Designing a minibinder against CLUMA_CG004644

How does a small helical protein grip a surface that is both oily and charged? This site on CLUMA_CG004644, isoform A, from Culicomorpha, sets aromatic and aliphatic side chains among acidic and basic ones, so a binder must cover the hydrophobic groups without stranding the charges.

Target sequence: MLGRCVAGQGSNDDVSDFPEIYTEWANYYLERAKSKRTVVDLSTDCRDGLLLAEVIEAVTTFKVPDLTKKPKTQQQMYDNVESCLAVLRQNQVGGLETITAKDICSGRLKAVLSLFFSLSRYKQASKQKTPSKSPQPTTFIHHPQIHQQPVQHLNTSQSDMTKER

Starting minibinder, 88 residues: MSEREILSAMPPMTDEELERMSRAGYLDEAFEAFFELARERESFSSVAAGIFIYRAQRLIRAAERAYGGDPRTRRRIARLRRIIEELQ

A model of the two together, with the target as the first chain:
Amino acid sequence: MLGRCVAGQGSNDDVSDFPEIYTEWANYYLERAKSKRTVVDLSTDCRDGLLLAEVIEAVTTFKVPDLTKKPKTQQQMYDNVESCLAVLRQNQVGGLETITAKDICSGRLKAVLSLFFSLSRYKQASKQKTPSKSPQPTTFIHHPQIHQQPVQHLNTSQSDMTKER
Amino acid sequence: MSEREILSAMPPMTDEELERMSRAGYLDEAFEAFFELARERESFSSVAAGIFIYRAQRLIRAAERAYGGDPRTRRRIARLRRIIEELQ
Repeated sequence: MLGRCVAGQGSNDDVSDFPEIYTEWANYYLERAKSKRTVVDLSTDCRDGLLLAEVIEAVTTFKVPDLTKKPKTQQQMYDNVESCLAVLRQNQVGGLETITAKDICSGRLKAVLSLFFSLSRYKQASKQKTPSKSPQPTTFIHHPQIHQQPVQHLNTSQSDMTKER
Repeated sequence: MSEREILSAMPPMTDEELERMSRAGYLDEAFEAFFELARERESFSSVAAGIFIYRAQRLIRAAERAYGGDPRTRRRIARLRRIIEELQ
């Protein structure tokens, strides 16, 4: 093999070589989130970090902090991408060990595909554990404990489904 | 059916393809392709489901523009929307 692929669910590695696939996948979530951005060229469009942040927020629910909204310099784009990667790592999205903000900002397709592969695996795991129907009745939120679910909010609901295979 | 096979069988739904199919009357074939693929929907990955929905929604919008008053087209749109809802 090309020396890196470890075959657990090996067929997923083949999809990582199809930038058109991840382009449309990202656009599905962007449209669902009513974003004004559309991915046209995946590796080029992720360089500014803003599109990547919108995709992350649309796919997950993580909020990417500290974004420069109209980056004019490579440093501003780098800082945006770094914020994106940091959020994903903090929330235990696996498979990001070799991905650097420099590679993403340079438009390196393999790094971008690896990032989207990891993101899609995270999303796959989280879909399987939740009903995910947003039009749920509100009649049962009589006692919504926003911050009073300490242990369940912190670990169990995400870490059980976000583990790397 | 593997993810690659599912993705390869899915009609591309580019703007050029949608315009061509609308003018030539091939939208019915596109609907049938999505219905056939939907038989495998329990094996869709998150990527396959997202691309299915994305392309299916583009087909629906094109069909509404071209044939929105036609009852057969409306029934096909409704069926495809129901499948999309199940996948979300």

All structures and binding effects described here come from a structure prediction model, not from experiments. Each candidate makes swaps in the binder and is compared with the working design, the best one so far.

1. What do P12H, R55K and R61K do together? Loop residue P12 has no steady target contact. On helix 4, R55 forms a salt bridge with target E24, and R61 grazes target E31. Result: Predicted affinity falls, and the model cannot place the binder confidently. Lysine may reproduce the R55 bridge poorly, though no swap is tested alone.

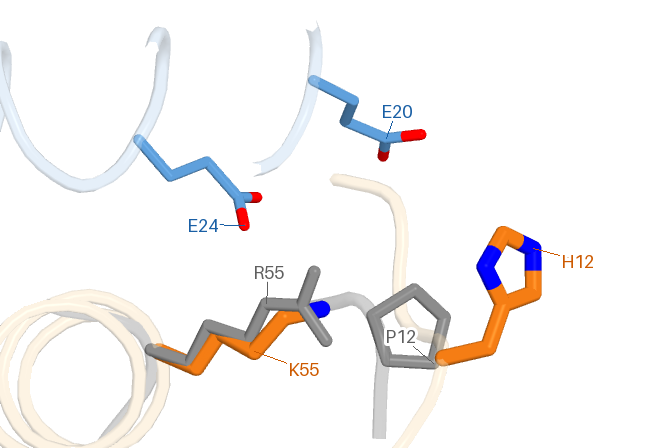
R55K and P12H with target E20 and E24, showing old side chains in gray, new ones in orange and target residues in blue. Only one of the repeated predictions is pictured each time, with dashes for its possible hydrogen bonds; the text goes by what most predictions agree on, which may be fewer bonds.

2. How do L7E, S45E and E86K fare? L7 on helix 1 rests against target I21, loop residue S45 brushes target Q124, and E86 on helix 5 has no stable partner. Result: This candidate is predicted to bind more weakly, and no reliable pose emerges. A charge beside hydrophobic I21 is one possible cause.

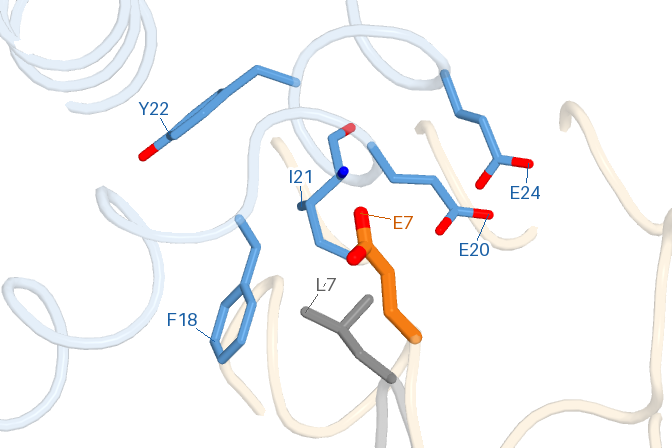
L7E with target F18, E20, I21, Y22 and E24.

3. What follows from S46D? On helix 4, S46 hydrogen-bonds to target W25 and Q124. Result: Predicted affinity rises sharply, and S46D enters the working design. In a shifted pose, D46 keeps both partners, hydrogen-bonds to target Y29, lies against K123 and forms a salt bridge with K127. Binder R4 also gains a bridge to target D17. The carboxylate probably suits this cluster of hydrogen-bond donors and positive charges.

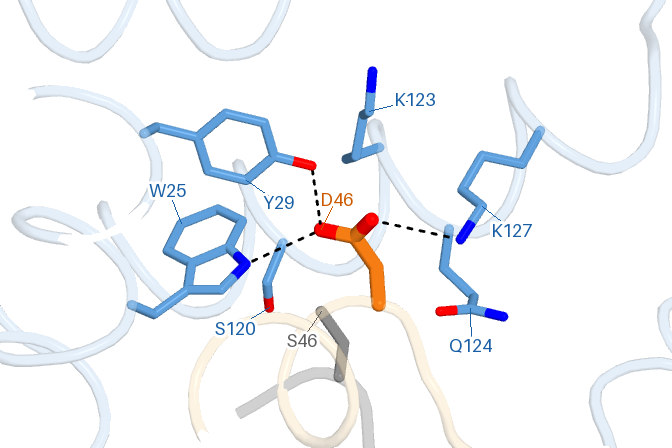
S46D with target W25, Y29, K123, Q124 and K127.

4. What about M1E, Y54K and R55N? Terminal M1 has no lasting contact, Y54 lies across target E24, N27, Y28 and E31, and R55 pairs with target E20 and E24. Result: The candidate is far less likely to bind, by the model, and its placement is uncertain. Losing a broad aromatic surface and the salt bridges together could explain this.

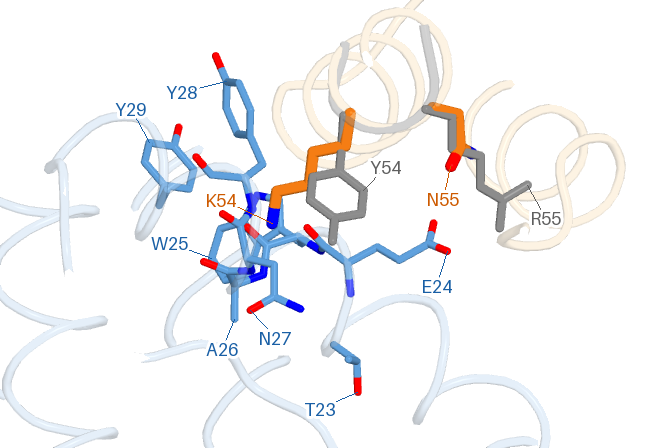
Y54K and R55N with target E24, W25, N27 and Y28.

5. What does G50Q do? G50, on helix 4, only skims target Y28. Result: Predicted affinity decreases greatly. Q50 meets target W25, Y28 and Y29 and hydrogen-bonds to Y28, but the pose moves, parting binder Y54 from target E31 and binder R55 from target E20. Glycine may permit a close approach that a larger residue obstructs.

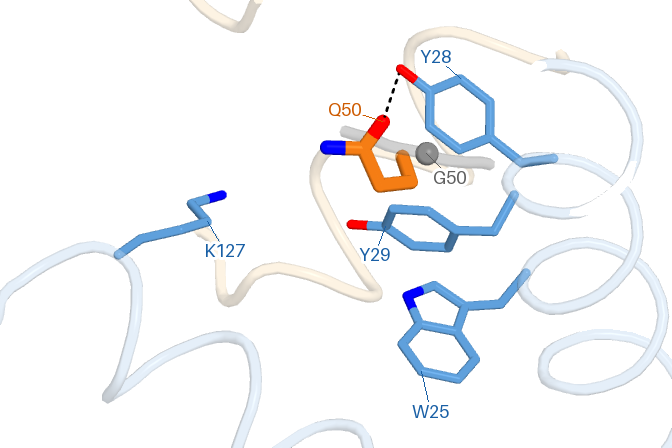
G50Q with target W25, Y28, Y29 and K127.

6. Does S2W alter binding? S2, in the opening loop, has no regular target partner. Result: Predicted affinity is about the same, so the working design stands. The pose shifts and binder E3 meets target I21, but the tryptophan finds no steady contact, which probably leaves its ring little to contribute.

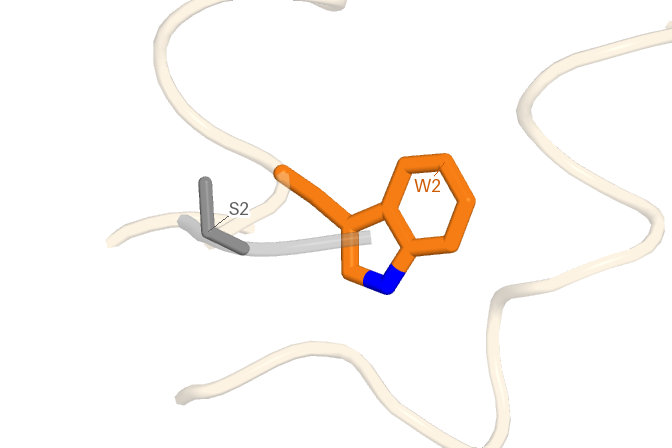
The S2W swap on the binder.

7. How does G50Y fare, replacing the glycine that skims target Y28? Result: The candidate is predicted to bind much more weakly. Y50 rests on target W25, with the binder in a different pose. As with glutamine, the likely problem is too little room between the helices.

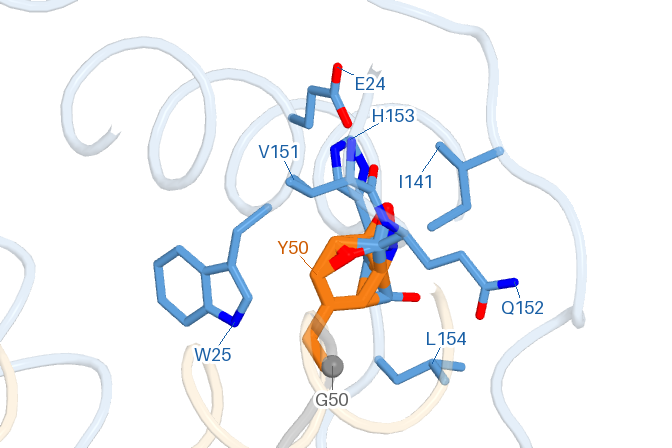
G50Y with target residues including E24, W25, I141 and H153.

8. What comes of R4K? On helix 1, R4 forms a salt bridge with target D17. Result: Predicted affinity holds roughly level, and arginine stays. K4 lies against target D13, D17 and F18 without the bridge, suggesting that either positive side chain serves near this acidic stretch.

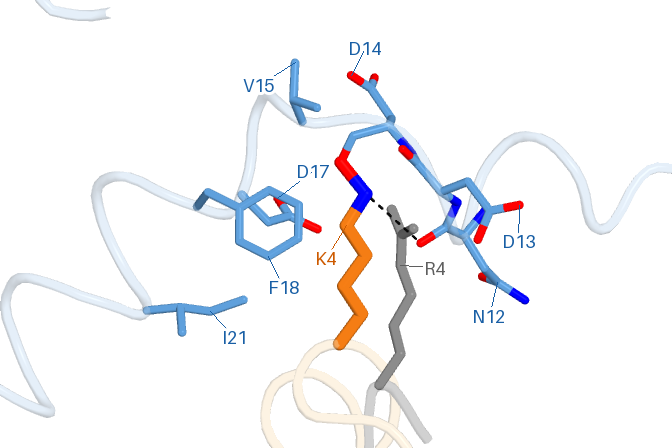
R4K with target D13, D14, D17 and F18.

9. What happens with M1P, R41K and L59F? These positions, at the terminus and on helices 3 and 4, make no consistent target contact. Result: By the model, binding is about as likely as before, and none is kept. The new residues also stay out of the interface. As the pose shifts, binder E3 replaces L7 against target I21, perhaps an even trade.

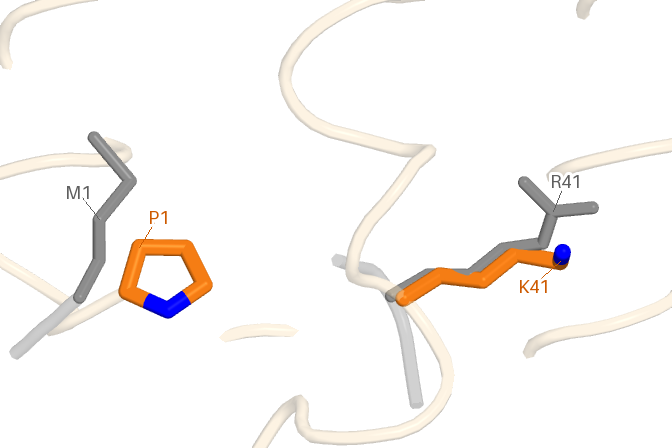
The M1P and R41K swaps on the binder.

10. What is the effect of V47L? On helix 4, V47 sits against target W25. Result: The candidate is predicted to bind more tightly and becomes the working design. L47 reaches target I21 and Y22 as well as W25, although the adjusted pose loses the bridge from binder R4 to target D17. The longer leucine seems to cover this hydrophobic patch more fully.

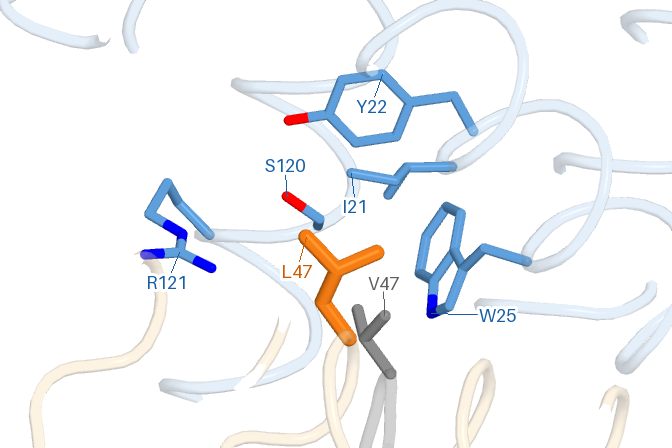
V47L with target I21, Y22 and W25.

11. How do S8E, M21L and I51V perform? Binder S8 on helix 1 and M21 on helix 2 lack steady contacts, while I51 on helix 4 touches target I21, E24 and W25. Result: Predicted affinity increases, and all three swaps carry forward. The pose shifts, E8 grazes target F18, and binder L21 stays uninvolved. V51 keeps target I21 and W25 but leaves E24. The smaller valine may fit better beside binder L47, but the credit cannot be assigned to one swap.

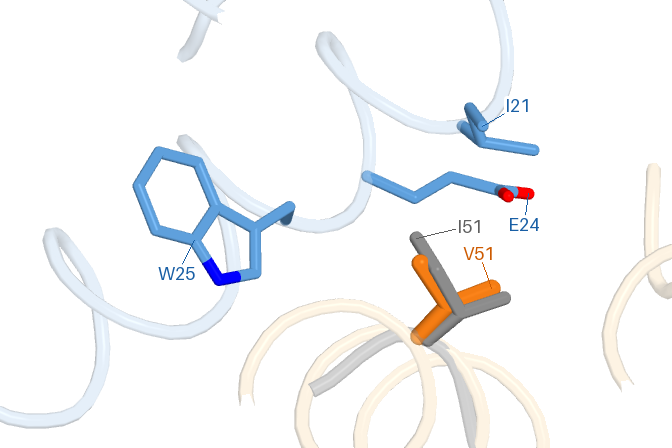
I51V with target I21, E24 and W25.

12. What do R39M, D46R and L47Y bring? R39 on helix 3 has no stable contact, D46 engages target W25, Y29, K123, Q124 and K127, and L47 covers target I21, Y22 and W25. Result: Predicted affinity falls steeply, with no dependable pose. Arginine may be repelled by the target's lysines, and tyrosine may crowd the hydrophobic patch.

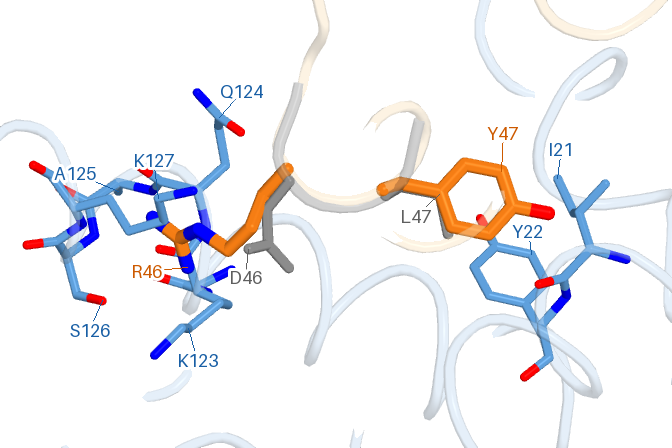
L47Y and D46R with target I21, Y22, K123, Q124 and K127.

13. Does D28E make a difference? Binder D28, on helix 3, has no persistent target contact. Result: Predicted affinity is essentially unchanged, and the swap is dropped. A shift in pose brings binder R4 against target D13. The glutamate keeps the same charge and still finds no partner, which probably explains the indifference.

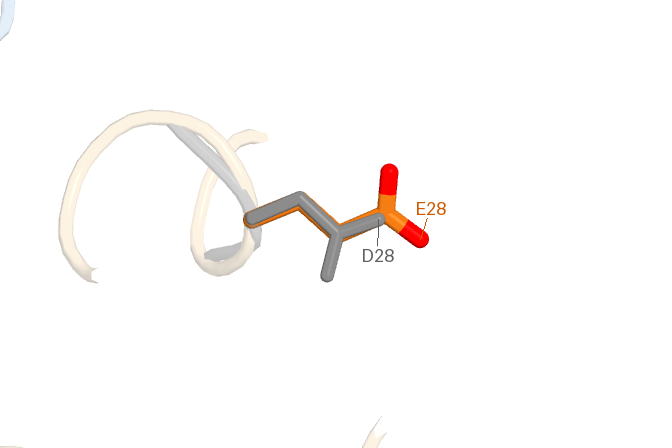
The D28E swap on the binder.

14. Where do S45D, D46S and A48Q lead? S45 lightly touches target R121 and Q124, D46 holds its polar network, including target Y29 and K127, and A48 on helix 4 has no steady contact. Result: The candidate is predicted to bind far more weakly. S46 retains target W25 and Q124 but loses Y29, K123 and K127, while D45 only brushes Q124 and Q48 finds no partner. The shifted pose adds packing elsewhere but breaks a bridge from binder E3 to target R121. Given candidate 3, losing D46 is the likeliest cause.

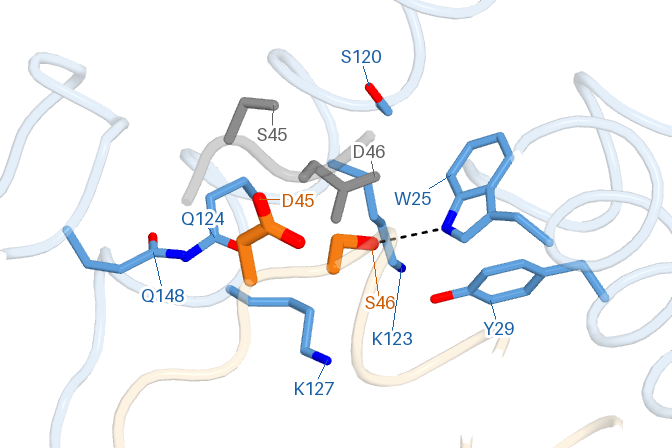
D46S and S45D with target W25, Y29, K123, Q124 and K127.

15. What does R55D do? R55 lies against target E24 and forms a salt bridge with it. Result: Binding is much less likely, by the model, which settles on no trustworthy pose. Reversing the charge presumably turns attraction to E24 into repulsion.

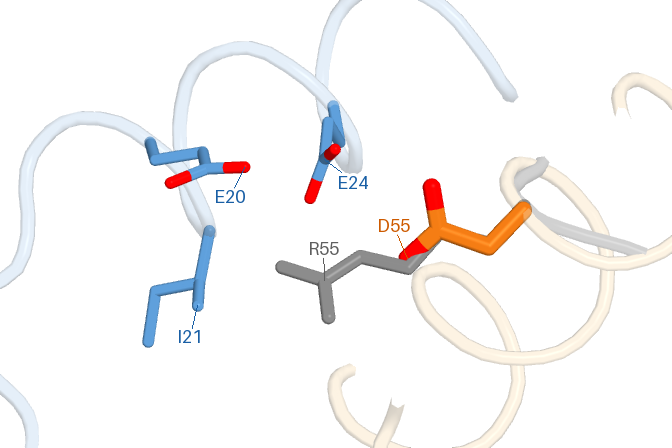
R55D with target E20, I21 and E24.

The best design is candidate 11, which carries S8E, M21L, S46D, V47L and I51V. It is predicted to bind far more tightly than the start, with a confidently modelled interface.

Final sequence: MSEREILEAMPPMTDEELERLSRAGYLDEAFEAFFELARERESFSDLAAGVFIYRAQRLIRAAERAYGGDPRTRRRIARLRRIIEELQ

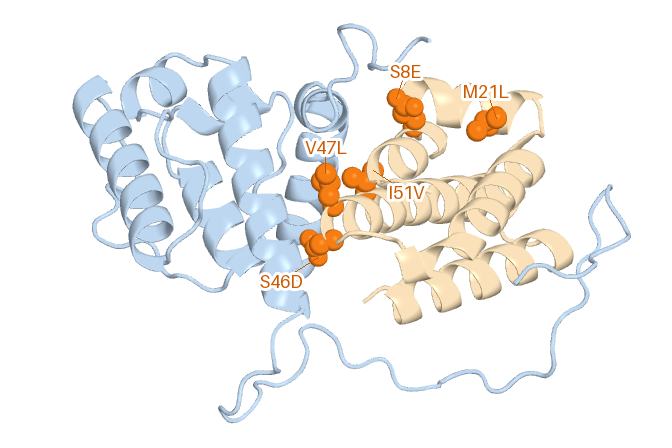
The final complex, with the target pale blue, the binder pale orange and side chains that differ from the start as orange spheres.

What does this target want from a binder? The predictions favor an interface carried by helix 4. They favor aspartate at binder position 46, facing target W25, Y29 and K127, and leucine at 47, covering target I21, Y22 and W25. Glycine at 50 does far better than glutamine or tyrosine. Valine suits 51, though it is tested only alongside other swaps. Binder I53 and aromatic Y54 lie against target Y28, and arginine at 55 pairs with target E24. Around this core, binder L7 touches target I21, while binder E3 and R79 form salt bridges with target R121 and E164, respectively.

The predictions argue against bulk at 50 and negative charge at 55. Less directly, because the swaps come in groups, they also discourage positive charge at 46, a large ring at 47, charged residues at 7 or 54, and lysine or asparagine at 55. Candidates that change only positions outside the interface leave predicted affinity about where it is.